Nanobody mutations against a Vibrio vulnificus disulfide reductase

The target is a TlpA family protein disulfide reductase from Vibrio vulnificus.

Target sequence: MSKYITLLLLSSVSIASECPTPDGFIEADNRLAWAYPTAKPVTLINLWAVWCPPCLKELPMLDNIATNSHYAIETIHIGNNPEAVENTFTKLEVKHLTKTIESNFNLLYDWGFQGLPATMVVINGSVRYGYAGYIRNNGKEVAQWLECLDSRYKEKT

Starting nanobody, numbered sequentially along its chain: DVQLVESGGGLVQAGGSLGLSCAASGTDAEFDYMGWYRQAPGKQREMVATSATDDTTYYADSAKGRFTISRDNAKNTVYLQMNSLKPEDTAVYYCNYSGIGPNGYMLIYWGQGTQVTVSS

Folding the sequences together gives this model.
Amino acid sequence: MSKYITLLLLSSVSIASECPTPDGFIEADNRLAWAYPTAKPVTLINLWAVWCPPCLKELPMLDNIATNSHYAIETIHIGNNPEAVENTFTKLEVKHLTKTIESNFNLLYDWGFQGLPATMVVINGSVRYGYAGYIRNNGKEVAQWLECLDSRYKEKT
Amino acid sequence: DVQLVESGGGLVQAGGSLGLSCAASGTDAEFDYMGWYRQAPGKQREMVATSATDDTTYYADSAKGRFTISRDNAKNTVYLQMNSLKPEDTAVYYCNYSGIGPNGYMLIYWGQGTQVTVSS
């Protein structure tokens, strides 16, 4: 390490720090292949339910940052309640998030969560980060982070 | 660990009534949700009714006016009184528990289910 161009001591891992991970997001040990198409190379997937108050509390923040074109924000409702999802989005004035429904609760566990809300960040089809619980960070920090990730990990075409 | 003990269920004629109950143990949340979901053969699991610690209740449209959810917070037990039962109410009924935990993370627990069969 210190044997080459000593200045690098600083260094070695400096590239890894260029997109500092917000508090609470944990890098995934097993990089699960994401089974569904994503709209952008960097996509945040939020798992929620209509009966989950902390889930509802964070939806407006996610909706606000979903207008950025560099990444995608998607939601998946756990449980087959399409009318309730529609009513919830209308009540919260959510306009930019997906209304995808997944009725199979076992997938929540397969994705490594025991509850809700739960968030994954998928990069180039691989689950790279997770967050269990209510995201305590404001939307600005999360948005800047996702933009940074888009710049770093965008696939060559 | 949260444990859920369901009771009730069985066979009943159309127009009849059944009561379900579910006792939770191992809980430590100050605010939680207990409720009932059901799954008919070949269908997805759907909410029937849910009750919060403050007795706020949520009902599916199919349950309103016929079913009543209630809870006894001292016994940590939720009840579902089902009246005017119809053949389409035939399903496995599952107790559900979820408490608001640290950092707003709501762990989800399920009972093993109890069969309700409504004959025509």

All structures and binding changes described here are computed predictions, not measurements.

The first design, Tyr105Pro in the binder's CDR3 loop, is predicted to bind far more weakly than the start. The tyrosine hydrogen-bonds to the backbone of target Gln114 and Gly115 and lies against Gly115, Leu116, Ala132 and Gly133. With proline, no reliable binding arrangement emerges, plausibly because it lacks the reach and hydroxyl of tyrosine and constrains the loop backbone.

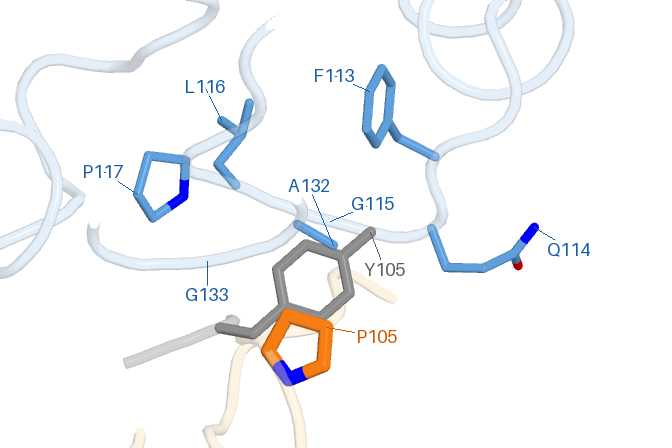
Tyr105Pro is laid onto the earlier pose near target Gln114, Gly115 and Ala132, with the old side chain gray, the new one orange and target residues blue. Dashes in these pictures mark polar contacts in a single prediction; some don't hold up in repeat predictions, and the text doesn't count them.

Met106Trp, next along CDR3, is expected to hurt binding badly. Methionine fits against target Trp51, Cys52, Pro53 and Pro54 while its backbone hydrogen-bonds to that of Leu116. The mutant cannot be placed with confidence, which suggests that a rigid double ring is too bulky for this space.

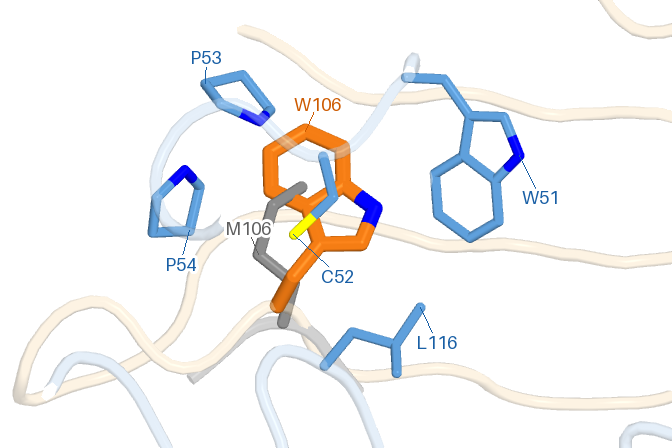
Met106Trp is shown with target Trp51, Cys52, Pro53, Pro54 and Leu116.

With Ser98Leu + Tyr105His, both in CDR3, the modelled interaction gets much weaker. The small serine originally touches target Trp51, so leucine could crowd that ring, while histidine may fall short of the backbone that tyrosine reaches. No dependable complex is predicted, and the two effects cannot be separated.

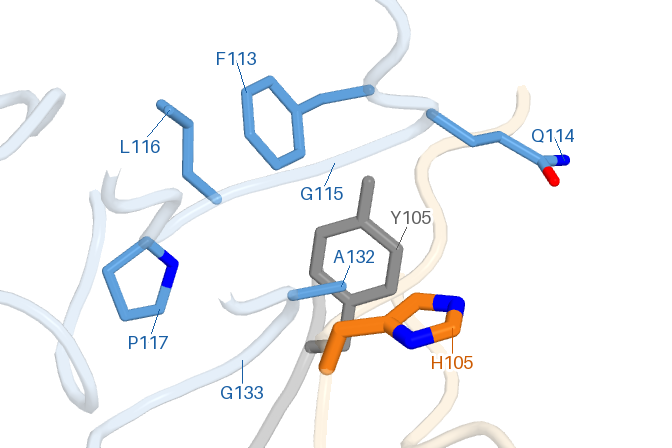
Tyr105His is shown among target Gln114, Gly115, Leu116 and Ala132.

Gly104Ser + Met106Glu is predicted to diminish binding greatly. Binder Gly104 only grazes target Pro54, Tyr134 and their neighbours, and the mutant's placement is uncertain. Putting a charge into methionine's largely nonpolar site is a likely cost, though serine could also alter the loop's turn.

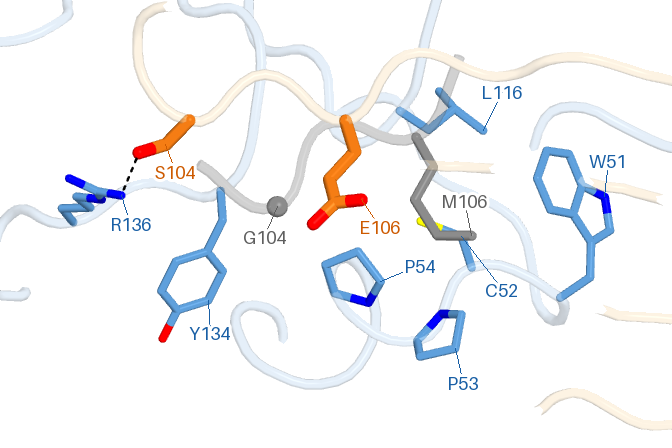
Gly104Ser + Met106Glu appears with target Trp51, Pro54, Leu116, Tyr134 and Arg136.

The Tyr105Gly design is predicted to bind more weakly. The ring's packing and the hydrogen bonds to target Gln114 and Gly115 disappear, leaving only glancing contact. Binder Asn103 also loses its hydrogen bond to target Arg136. A new contact between binder Ile100 and target Pro54 apparently cannot make up for this.

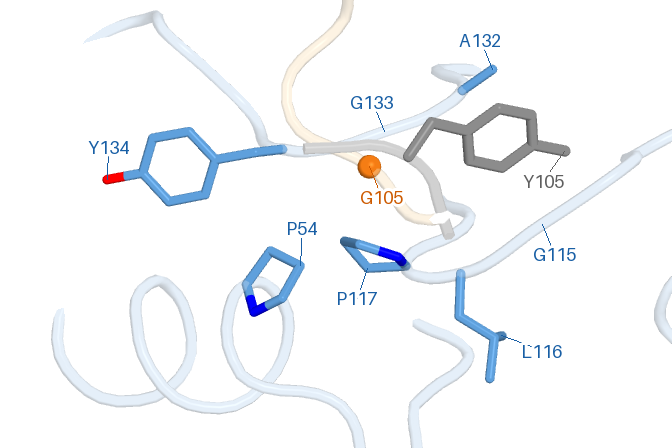
Tyr105Gly is shown with target Pro54, Gly115, Leu116, Gly133 and Tyr134.

Tyr105Asn + Ile108Asn makes the modelled interaction far weaker. In the start, CDR3 residue Ile108 rests against target Trp51, Gly115 and Leu116, and its backbone hydrogen-bonds to Tyr109 and Gln114. The mutant has no trustworthy pose. Short polar side chains probably give up hydrophobic packing at both positions.

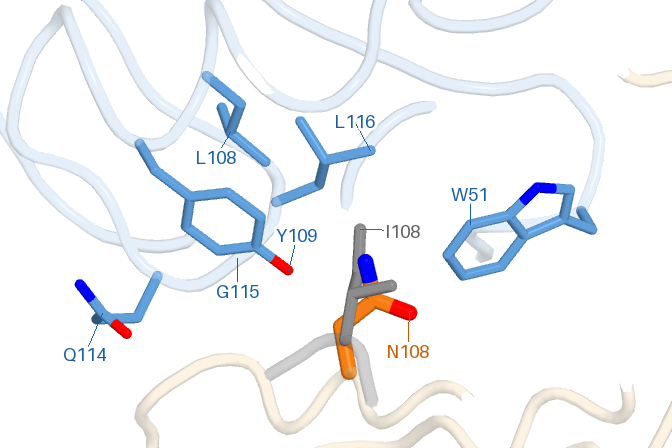
Ile108Asn is overlaid on the earlier pose beside target Trp51, Tyr109, Gln114 and Leu116.

Asn103Thr, in CDR3, is expected to hurt severely. Asparagine hydrogen-bonds to target Arg136 and pairs backbone to backbone with Tyr134. Threonine is shorter and branches near the main chain, so it may disturb both interactions, although the predicted complex is too uncertain to show this.

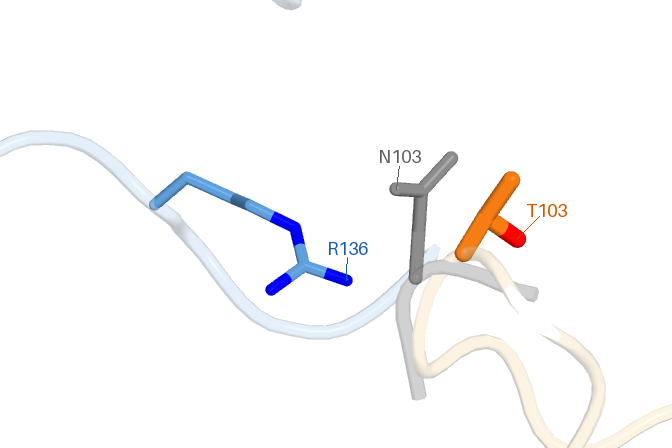
Asn103Thr is shown beside target Arg136.

For Tyr105Lys, the prediction is much weaker binding. Lysine is long, but it brings a charge and no flat ring to the uncharged patch around target Gly115, Leu116 and Ala132. No clear pose results, suggesting that length alone cannot replace tyrosine.

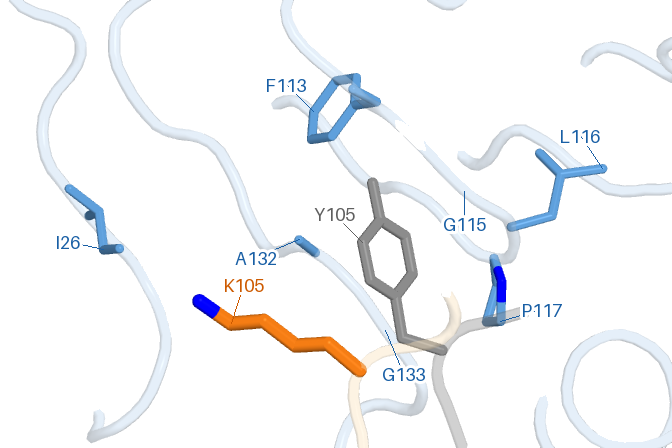
Tyr105Lys appears with target Ile26, Phe113, Gly115, Leu116 and Ala132.

Asn103Thr + Leu107Gly is predicted to diminish binding sharply. Glycine removes the CDR3 side chain that leans on target Gln114, and the binder's position is again unresolved. Since Asn103Thr alone already carries a large predicted cost, this says little about position 107.

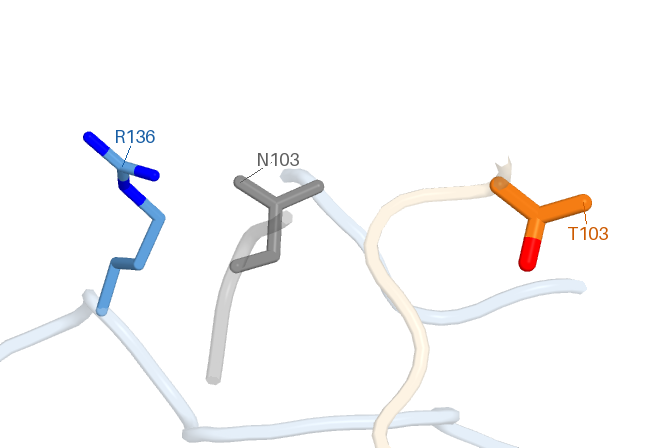
Asn103Thr is superimposed on the earlier pose next to target Arg136.

With Tyr105Leu + Leu107Phe, the modelled interaction gets far weaker, leaving the start as the running best. Leu105 touches the same target patch as tyrosine, and Phe107 keeps the contact with target Gln114, which also gains contacts from binder Ile108 and Tyr109. However, tyrosine's hydrogen bonds are gone, as is the bond from binder Asn103 to target Arg136. Packing alone seems insufficient at 105, though neither mutation is tested separately.

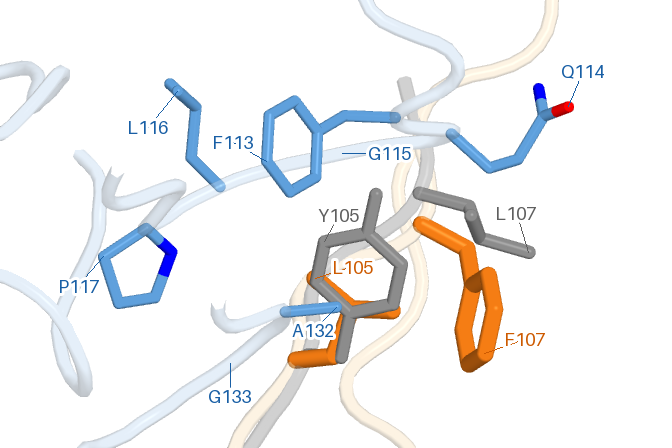
Tyr105Leu + Leu107Phe is shown against target Gln114, Gly115, Leu116 and Ala132.

Glu30Gly + Gly104Asp is predicted to boost binding, and becomes the running best. Where glycine made only light contact, Asp104 sits against target Pro54 and forms a salt bridge with Arg136. Position 30, in CDR1, has no lasting target contact before or after. Nearby, binder Phe31 takes over the contact with target Pro53 from binder Tyr33, which now hydrogen-bonds to target Trp51. The charge pairing is an attractive explanation, but glycine may also help by letting CDR1 rearrange.

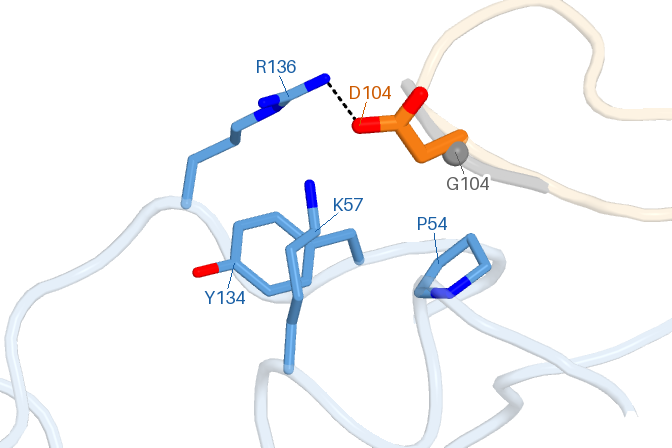
Gly104Asp is shown with target Pro54, Lys57, Tyr134 and Arg136.

Added to that design, Met106Leu + Ile108Leu is expected to hurt greatly. Both positions keep their backbone hydrogen bonds, but 106 loses target Pro53 and 108 loses target Leu116. The new CDR1 contacts also vanish, with binder Tyr33 returning to target Pro53. Since both replacements remain hydrophobic, side-chain shape probably matters at one or both sites.

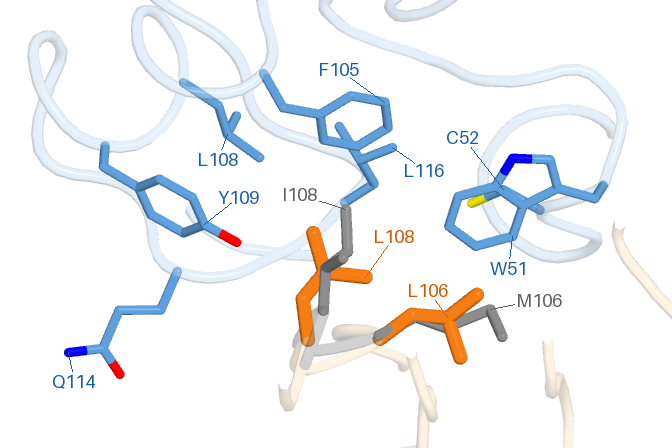
Met106Leu + Ile108Leu appears with target Trp51, Cys52, Phe105, Gln114 and Leu116.

The Phe31Tyr design is predicted to bind more tightly than the running best, and replaces it. The CDR1 ring still lies on target Pro53. Elsewhere, binder Asp104 gains contact with target Tyr134, while binder Tyr33 loses its hydrogen bond to target Trp51. Tyrosine keeps the aromatic face that suits proline, but its hydroxyl has no evident partner here, so the contacts do not fully explain the gain.

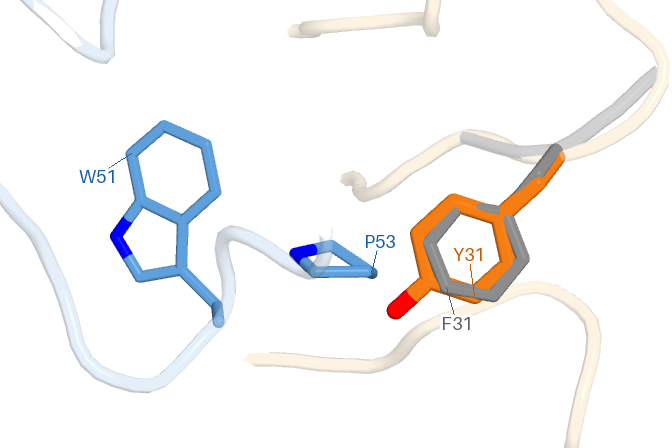
Phe31Tyr is shown beside target Trp51 and Pro53.

With Tyr33Ala + Leu107Phe, the modelled interaction gets stronger, and both mutations are carried forward. Ala33 still touches target Trp51, and Phe107 still meets target Gln114. In CDR2, Thr50 now reaches target Trp51 and Tyr58 hydrogen-bonds to the backbone of target Val50. Framework Arg45 gains a backbone hydrogen bond with target Phe105, while binder Met106 loses target Pro53. A smaller residue at 33 may let the nanobody's body settle closer, but either mutation could contribute.

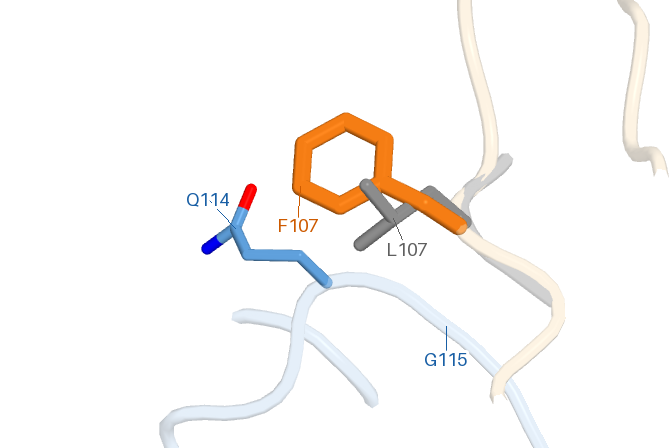
Leu107Phe is shown with target Gln114 and Gly115.

Ala33Tyr + Tyr105Trp is predicted to bind far more weakly than the running best, and is dropped. It restores bulk beside target Trp51 and replaces the tyrosine bonded to target Gln114 and Gly115 with a larger ring lacking the hydroxyl. No credible pose is found. Tryptophan is the likelier culprit, since earlier designs accommodate Tyr33, but this pair does not isolate it.

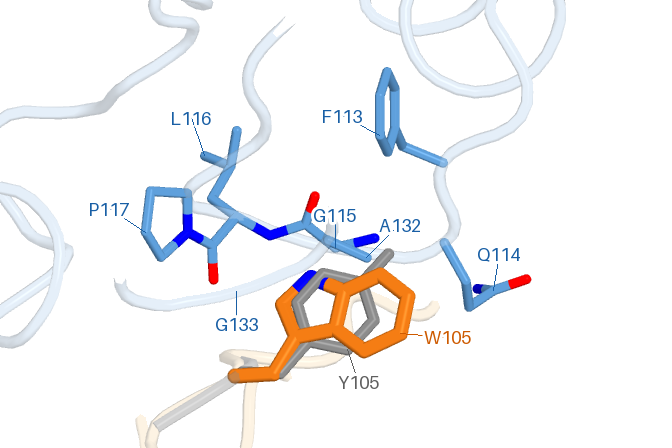
Tyr105Trp appears among target Gln114, Gly115, Leu116, Ala132 and Gly133.

The overall best design carries Glu30Gly + Phe31Tyr + Tyr33Ala + Gly104Asp + Leu107Phe. Its interface is modelled with confidence, and it is predicted to bind far more tightly than the start.

Its sequence: DVQLVESGGGLVQAGGSLGLSCAASGTDAGYDAMGWYRQAPGKQREMVATSATDDTTYYADSAKGRFTISRDNAKNTVYLQMNSLKPEDTAVYYCNYSGIGPNDYMFIYWGQGTQVTVSS

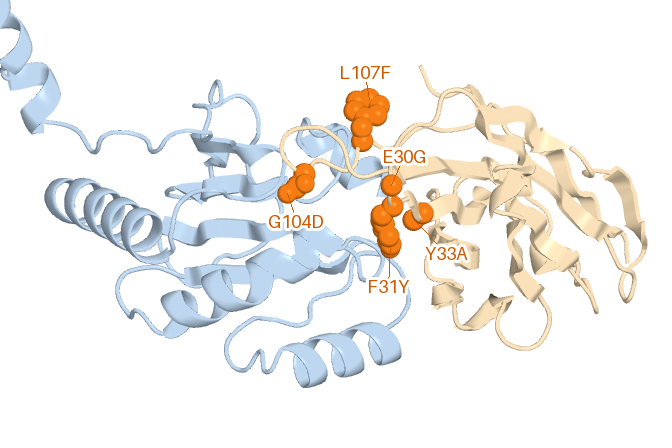
The whole final complex shows the target in pale blue and the binder in pale orange, with side chains that differ from the start as orange spheres.

The predictions favor a binder whose CDR3 carries the interface, pairing its backbone with target Gln114, Leu116 and Tyr134. Binder position 105 appears to need tyrosine's ring and hydroxyl, since every design replacing it fares worse. Methionine at 106 and isoleucine at 108 suit the nonpolar surface around target Trp51, and asparagine is preferred to threonine at 103. Aspartate at 104 suits the nearby positive charges, pairing with target Arg136 when introduced and with Lys57 in the best design.

Around that core, the predictions favor tyrosine at 31, which in the best design both covers target Pro53 and hydrogen-bonds to the Trp51 backbone. Small Ala33 and aromatic Phe107 are supported only as a pair, as are Gly30 and Asp104. The changes to avoid are replacing Tyr105, adding bulk or charge at 106, making 108 polar, and treating leucine as an equivalent for both Met106 and Ile108, though several of these warnings rest on combined mutations.